# Designing a minibinder against acylphosphatase

The binder covers a patch of acylphosphatase made of a glycine-rich loop, the adjoining helix with its arginine and two tyrosines, a second loop, and an arginine near the end of the chain. All structures and outcomes here are computed rather than measured, so every effect on binding is a prediction.

Target sequence: MKRVSMIVSGQVQGVGFRYYVQDIAEDMRITGWVRNLPDGTVEIDAEGKTDVLETFIRTISNTRQGAIQVRNVHVQEKEVCGYSIFTIRRD

Starting binder, 65 residues: NVAEILLEIRTGEITPEDLRRYAREALREARAGNPGAIEEVRDALPDDQDRDDFQDLVNFQKLKQ

The predicted pose of the binder on its target:
Amino acid sequence: MKRVSMIVSGQVQGVGFRYYVQDIAEDMRITGWVRNLPDGTVEIDAEGKTDVLETFIRTISNTRQGAIQVRNVHVQEKEVCGYSIFTIRRD
Amino acid sequence: NVAEILLEIRTGEITPEDLRRYAREALREARAGNPGAIEEVRDALPDDQDRDDFQDLVNFQKLKQ
Repeated sequence: MKRVSMIVSGQVQGVGFRYYVQDIAEDMRITGWVRNLPDGTVEIDAEGKTDVLETFIRTISNTRQGAIQVRNVHVQEKEVCGYSIFTIRRD
Repeated sequence: NVAEILLEIRTGEITPEDLRRYAREALREARAGNPGAIEEVRDALPDDQDRDDFQDLVNFQKLKQ
């Protein structure tokens, strides 16, 4: 099991990205959360099996679908904390 | 339909499942000849976070089609 924090920049707010991320995470059995940040970026906190989580990060990083355009993703490893579902958080 | 959605917004608490349904139904009505349906529902939502989530859900539904 591994956990990461991701800061996603690009055209990622108001374009369906949070729900797109939740959909992918649920399909891949990734737990955690996603939220919009006031600076226009999206924060993701994601936990799962190491190889699956690496695939999840790559999938998010390469997303260009509809109005969604991911420009950059900053990834930081975190200690596993035991999330049970993947949610959309509000500030 | 939109009329029923507007009534629900006025009379109760709005759940995440409600927002998902509203987005799906508003998009369907917009495509079926009511182009103002999405804006009408969004503008009726009293909470700014519900408005943002609703718009995001509409745009997510467009991706699935």

Each candidate makes replacements in the parent, the best binder so far. Residues belong to the binder unless marked as the target's.

## Glu29Ala+Arg31Gln+Gln49His

Glu29 and Arg31 in helix 2 make no steady target contact, while Gln49 in helix 4 rests against target Arg90. Is Glu29Ala+Arg31Gln+Gln49His predicted to compromise binding?

Result: No, it is predicted to strengthen it, and this candidate becomes the parent. His49 still lies against target Arg90, and the other two remain out of contact, so the contacts do not explain the gain.

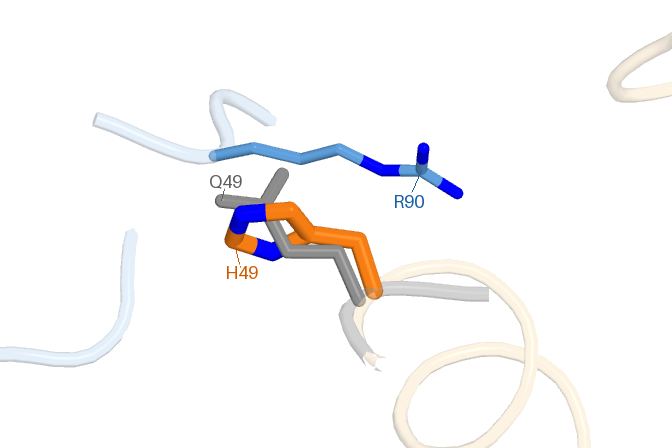
Gln49His beside target Arg90, with the old side chain gray, the new one orange and the target blue. Throughout, dashed lines are the polar contacts of just the one model drawn; a bond that most other predictions lack is treated as absent in the text.

## Leu19Phe+Phe60Leu

Leu19 in helix 2 grazes target Arg90, and Phe60 in helix 4 nestles against target Tyr19, Tyr20 and Asp23. Would Leu19Phe+Phe60Leu give a better binder than the parent?

Result: No, a far worse one is predicted. Phe19 only brushes the target, Leu60 keeps the tyrosines but loses target Asp23, and Asp47 loses its salt bridge to target Arg90. Leucine may cover the tyrosines less well than an aromatic ring.

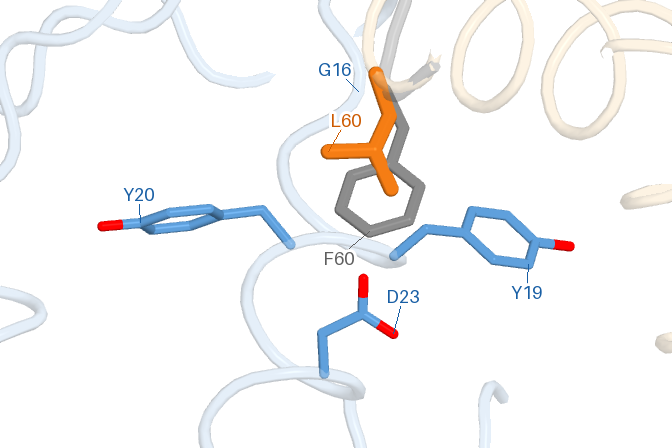
Phe60Leu with target Tyr19, Tyr20 and Asp23.

## Leu45Phe+Gln55Ile

Leu45 sits in a loop without steady target contact, and Gln55 in helix 4 skims target Gly14. Does the Leu45Phe+Gln55Ile variant enhance binding?

Result: Yes, it enhances predicted binding and becomes the parent. Neither residue gains a contact, so the cause is unclear; the new hydrophobic side chains might steady the binder itself.

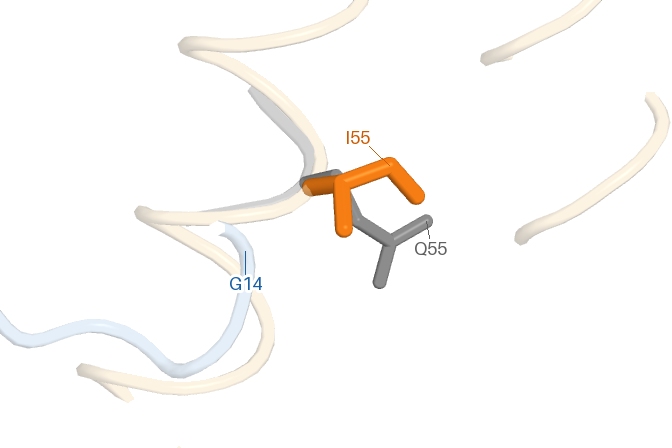
Gln55Ile beside target Gly14.

## Asp52Gln+Asp56Trp+Phe60Trp

In helix 4, Asp56 hydrogen-bonds to the backbone of target Gly14, Val15 and Gly16, touches target Tyr19 and forms a salt bridge with target Arg18. Asp52 grazes that arginine, and Phe60 covers the target's tyrosines. Weaker or stronger: the binder with Asp52Gln+Asp56Trp+Phe60Trp?

Result: Far weaker in the prediction, with no reliable placement on the target. Tryptophan cannot reproduce aspartate's charge or backbone bonds, and two bulky rings probably crowd the site.

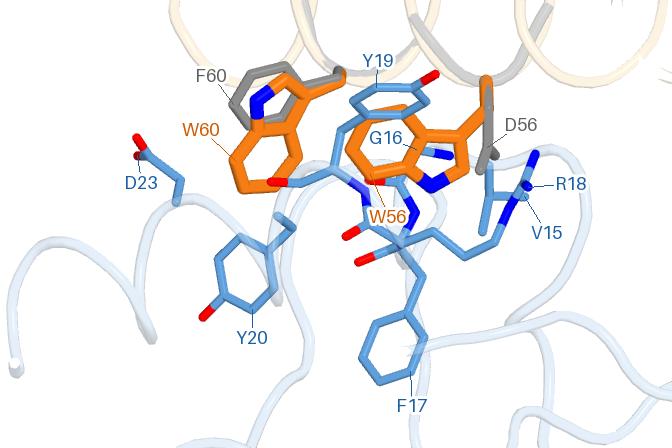
Asp56Trp+Phe60Trp on the parent's pose, near target Arg18, Tyr19 and Tyr20.

## Leu19Glu+Arg20Trp+Asp56Val

Leu19 brushes target Arg90, and Asp56 grips the target's glycine-rich loop. Arg20 in helix 2 leans on target Tyr19 and hydrogen-bonds to target Gln22. If Leu19Glu+Arg20Trp+Asp56Val were made, would the binder be stronger or weaker?

Result: Much weaker, as computed, and its position is uncertain. Valine's side chain cannot accept hydrogen bonds, a plausible cause alongside the loss of Arg20.

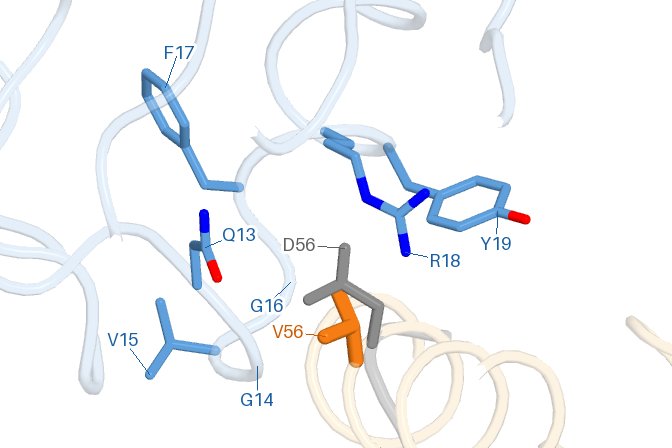
Asp56Val on the parent's pose, near target Gly14 through Arg18.

## Asp56His+Asn59Tyr

Asp56 and its helix 4 neighbor Asn59 both hydrogen-bond to the backbone of target Gly14, and Asn59 also touches target Val15. Does Asp56His+Asn59Tyr compromise binding?

Result: Yes, predicted binding is severely compromised, and no dependable complex emerges. Rings probably fit poorly where short polar side chains meet the target's backbone.

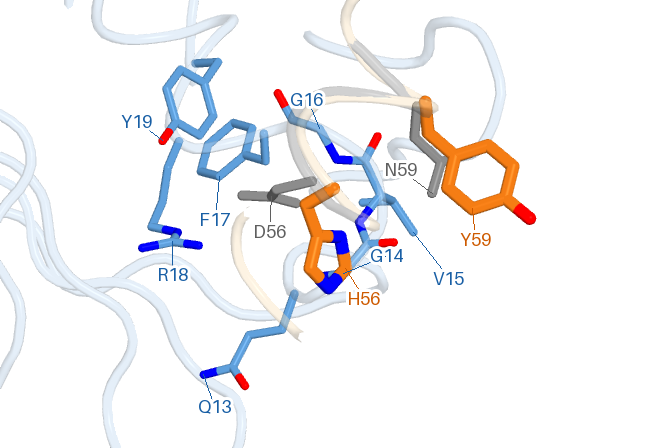
Asp56His+Asn59Tyr on the parent's pose, near target Gly14, Val15 and Gly16.

## Asp53Ser+Asp56Glu+Leu57Ile

Along helix 4, Asp53 forms salt bridges with target Arg18 and Arg90, Asp56 holds the target's loop, and Leu57 lies against target Tyr19. Would Asp53Ser+Asp56Glu+Leu57Ile give a better binder than the parent?

Result: No, a far worse one is expected, with no settled pose. Glutamate keeps the charge but may be too long for the loop, although losing Asp53 could matter as much.

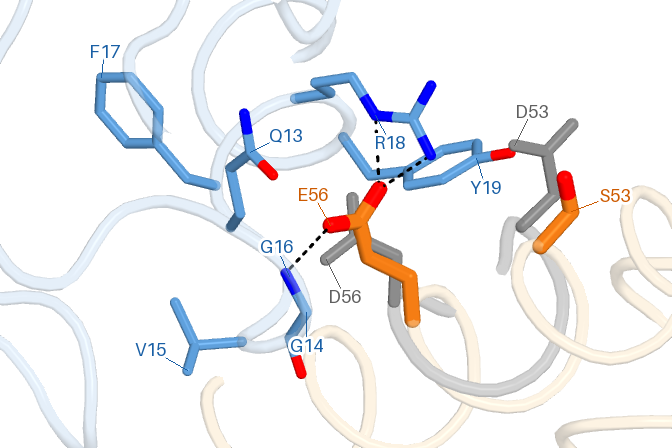
Asp53Ser+Asp56Glu with target Gly14 through Tyr19.

## Asp53Gly+Ile55Met+Leu57Phe

Asp53 pairs with both target arginines, Ile55 skims target Gly14, and Leu57 meets target Tyr19. Does the Asp53Gly+Ile55Met+Leu57Phe variant enhance binding?

Result: No, it sharply reduces predicted binding, and the binder cannot be placed reliably. Glycine removes the charge and may also loosen helix 4.

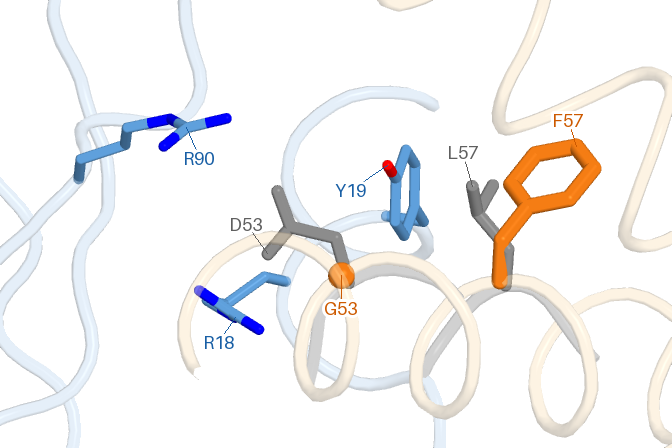
Asp53Gly+Leu57Phe with target Arg18, Tyr19 and Arg90.

## Asp56Tyr+Asn59Arg

Asp56 and Asn59 bond to the target's glycine-rich loop, and Asp56 also pairs with target Arg18. Weaker or stronger: the binder with Asp56Tyr+Asn59Arg?

Result: Far weaker by prediction, without a trustworthy pose. Removing an acid and adding a positive charge likely suits neither the loop's backbone NH groups nor the nearby arginine.

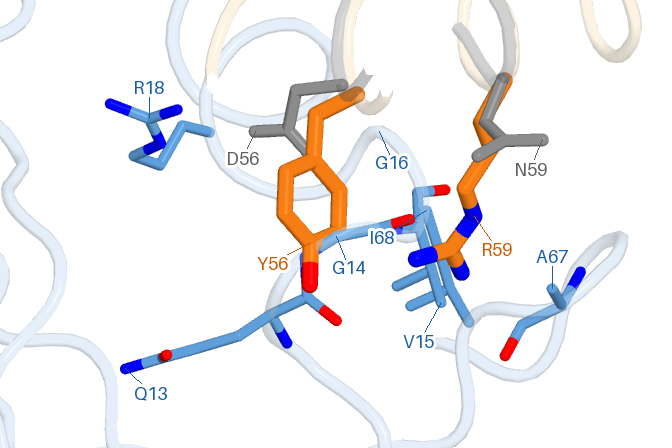
Asp56Tyr+Asn59Arg on the parent's pose, near target Gly14, Val15 and Arg18.

## Arg20Ile+Leu57Phe

Arg20 and Leu57 both touch target Tyr19, and Arg20 bonds to target Gln22. If Arg20Ile+Leu57Phe were made, would the binder be stronger or weaker?

Result: Weaker, as modeled. Phe57 still meets target Tyr19, but Ile20 makes no lasting contact, and Asp56 trades a backbone bond from target Gly14 to target Arg18. Losing arginine's reach may contribute.

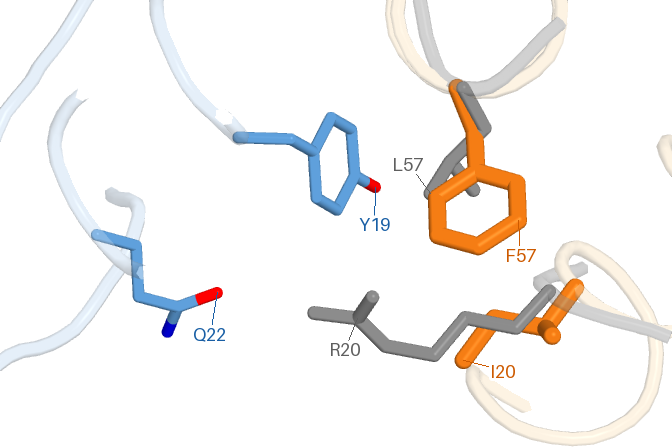
Arg20Ile+Leu57Phe with target Tyr19 and Gln22.

## Asp53Tyr+Asn59Gln

Asp53 bridges target Arg18 and Arg90, while Asn59 bonds to target Gly14. Would Asp53Tyr+Asn59Gln give a better binder than the parent?

Result: No, a far worse one is predicted. Tyr53 lies against target Arg18, Ile88 and Arg90 and bonds to the last one's backbone. Gln59 still touches target Val15, but both it and Asp56 lack the bond to target Gly14. The new contacts, including salt bridges elsewhere, apparently cannot make up for those lost.

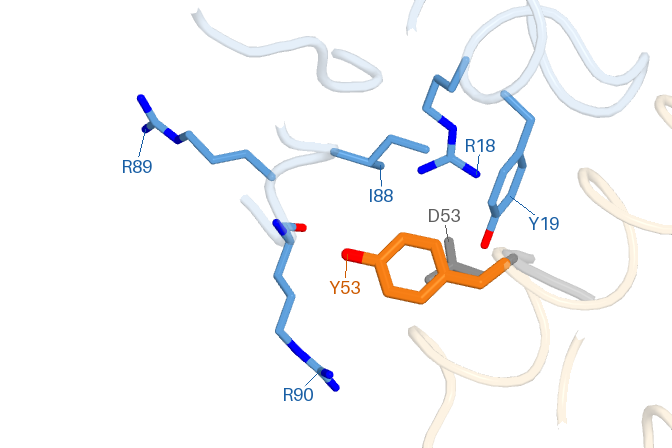
Asp53Tyr with target Arg18, Ile88 and Arg90.

## Ile55Leu+Asp56His

Ile55 only grazes target Gly14, whereas Asp56 engages the target's loop and Arg18. Does Ile55Leu+Asp56His compromise binding?

Result: Yes, computed binding falls steeply, and the pose is unresolved. Since Ile55Leu is a mild change at the edge, the missing carboxylate is the likelier cause.

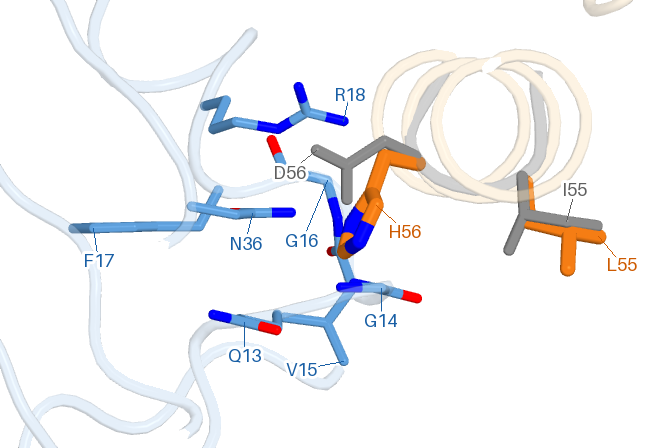
Ile55Leu+Asp56His on the parent's pose, near target Gly14 through Arg18.

## Asp53Gln+Phe60Leu

Asp53 pairs with the target's arginines, and Phe60 rests on target Tyr19, Tyr20 and Asp23. Does the Asp53Gln+Phe60Leu variant enhance binding?

Result: No, it greatly reduces predicted binding and leaves no convincing pose. Losing a charge and an aromatic ring probably weakens two parts of the interface at once.

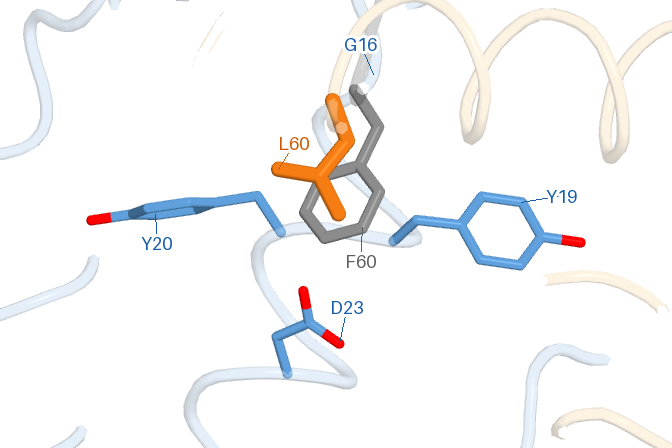
Phe60Leu beside target Tyr19, Tyr20 and Asp23.

## His49Asp+Leu63Met

At opposite ends of helix 4, His49 touches target Arg90 and Leu63 touches target Gln65 and Ile68. Weaker or stronger: the binder with His49Asp+Leu63Met?

Result: Neither; predicted binding is about the same, and the parent stays. Asp49 rests against target Arg90 without a salt bridge, while Met63 keeps leucine's contacts and adds target Tyr20 and Gly66. These positions seem tolerant, though opposing effects could cancel.

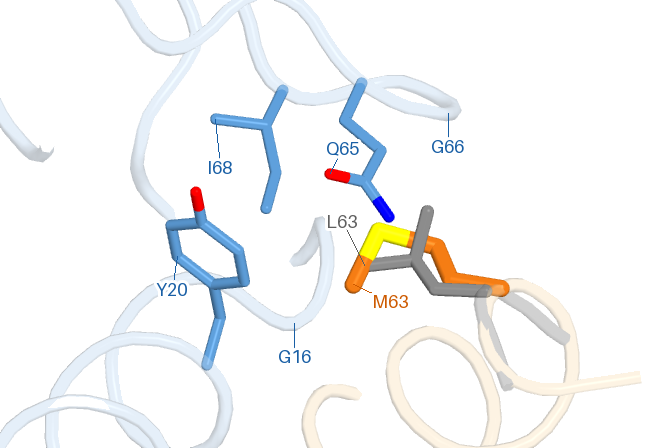
Leu63Met with target Tyr20, Gln65, Gly66 and Ile68.

## Leu57Trp+Phe60Tyr

Leu57 and Phe60 share target Tyr19, and Phe60 also reaches target Tyr20 and Asp23. If Leu57Trp+Phe60Tyr were made, would the binder be stronger or weaker?

Result: Much weaker in the model. Both retain their contacts, and Tyr60 adds a hydrogen bond to target Asp23, but Arg20 loses target Tyr19 and Gln22. The larger side chains may displace it.

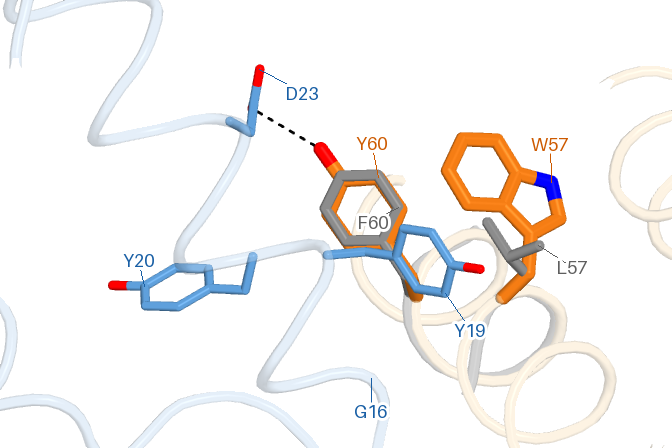
Leu57Trp+Phe60Tyr with target Tyr19, Tyr20 and Asp23.

## Asp50Leu+Leu57Ser+Asn59Met

Asp50 in helix 4 forms a salt bridge with target Arg90, Leu57 meets target Tyr19, and Asn59 bonds to target Gly14. Does Asp50Leu+Leu57Ser+Asn59Met compromise binding?

Result: Yes, a large loss is predicted. Target Arg90 loses its salt bridges with both Asp50 and Asp47. Ser57 and Met59 still touch target Tyr19 and Val15 respectively, but methionine lacks the backbone bond. Hydrophobic contact seems a poor substitute for these polar links.

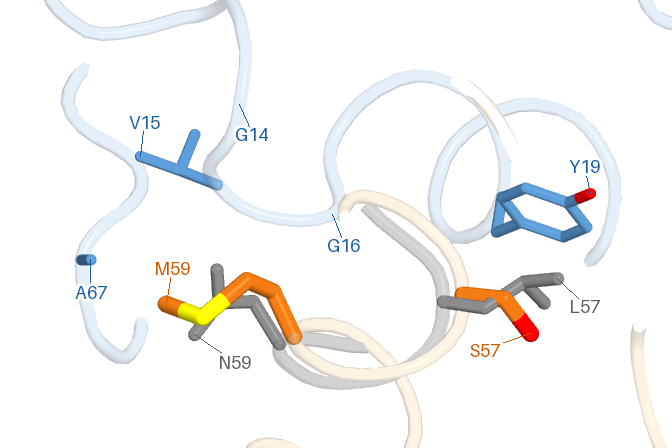
Leu57Ser+Asn59Met with target Gly14, Val15 and Tyr19.

## Arg20Lys+His49Asp+Asp53Ser

Arg20 contacts target Tyr19 and Gln22, His49 touches target Arg90, and Asp53 bridges both target arginines. Would Arg20Lys+His49Asp+Asp53Ser give a better binder than the parent?

Result: No, a far worse one is expected. Lys20 makes no steady contact, and Asp49 and Ser53 only brush the target. An acid at position 49 apparently cannot offset the losses at 20 and 53.

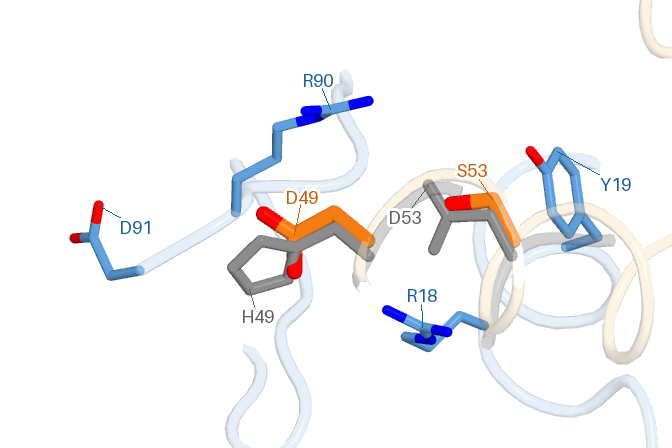
His49Asp+Asp53Ser with target Arg18, Tyr19 and Arg90.

## His49Asp+Asp56Leu+Phe60Gln

His49 meets target Arg90, Asp56 holds the target's glycine-rich loop, and Phe60 covers its tyrosines. Does the His49Asp+Asp56Leu+Phe60Gln variant enhance binding?

Result: No, it strongly reduces computed binding, with no reliable pose. The chemistry looks reversed, with a hydrophobic group at the polar loop and a polar group at the rings.

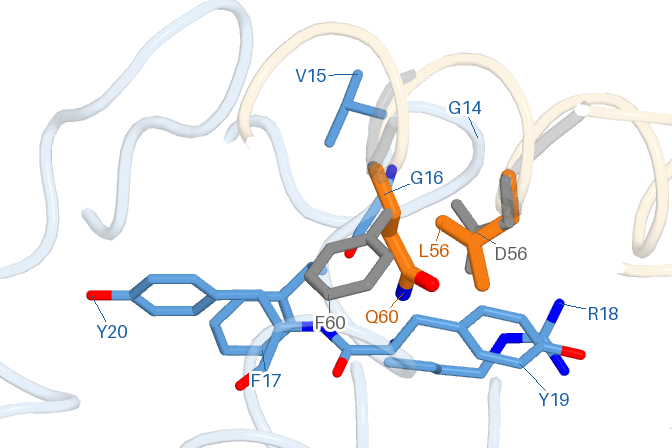
Asp56Leu+Phe60Gln on the parent's pose, near target Gly14 through Tyr20.

## Asp50Ser+Leu63Arg

Asp50 pairs with target Arg90, and Leu63 lies against target Gln65 and Ile68. Weaker or stronger: the binder with Asp50Ser+Leu63Arg?

Result: Far weaker, as modeled. Ser50 hydrogen-bonds to target Arg90 and Arg63 to target Gln65, probably too little to repay the lost salt bridge and the hydrophobic contact with target Ile68.

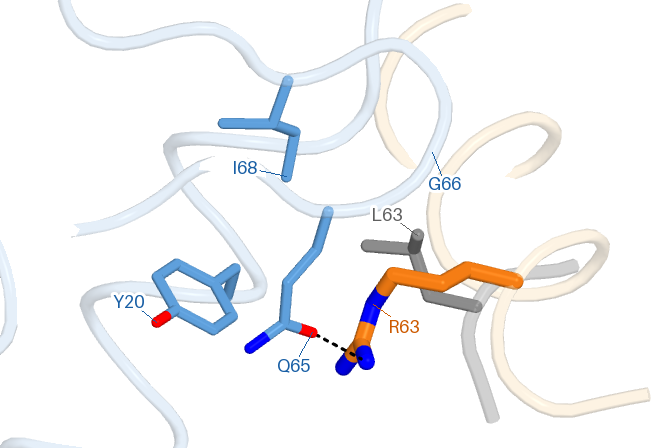
Leu63Arg with target Tyr20, Gln65 and Ile68.

## What this target wants from a binder

The best design carries Glu29Ala+Arg31Gln+Gln49His and Leu45Phe+Gln55Ile. It is predicted to bind far better than the start, with a confidently modeled interface.

Final sequence: NVAEILLEIRTGEITPEDLRRYAREALRAAQAGNPGAIEEVRDAFPDDHDRDDFIDLVNFQKLKQ

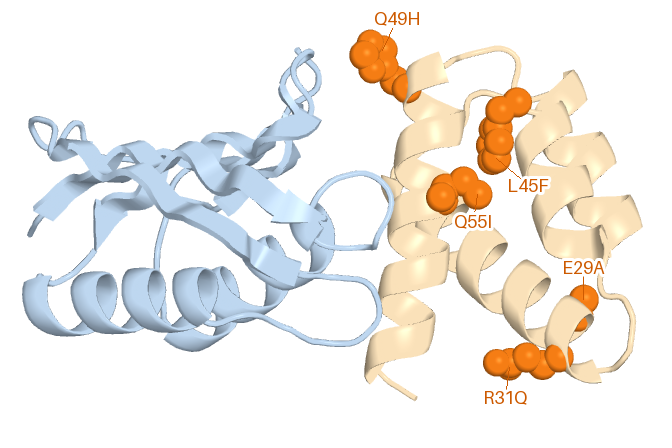
The final complex, with the target pale blue, the binder pale orange and side chains that differ from the start as orange spheres.

The predictions favor an acidic face on helix 4. Asp56 meets the target's glycine-rich loop and Arg18, and every candidate that replaces it, even with glutamate, loses a reliable pose. Asp53 spans target Arg18 and Arg90, while Asp50 and the loop residue Asp47 also pair with target Arg90. Asn59 adds a short amide that bonds to the target's backbone.

Around the target's tyrosines, the predictions favor aromatic Phe60, moderately sized Leu57 and the long Arg20, which also reaches target Gln22. Position 63 suits a hydrophobic side chain, leucine or methionine, against target Ile68.

Because replacements always come in groups, these individual preferences are inferences. Together, the predictions argue against removing the interface acids, enlarging the side chains at the target's Tyr19, or trading salt bridges and hydrophobic contact for extra hydrogen bonds. They favor keeping this core and varying its rim and the positions beyond it.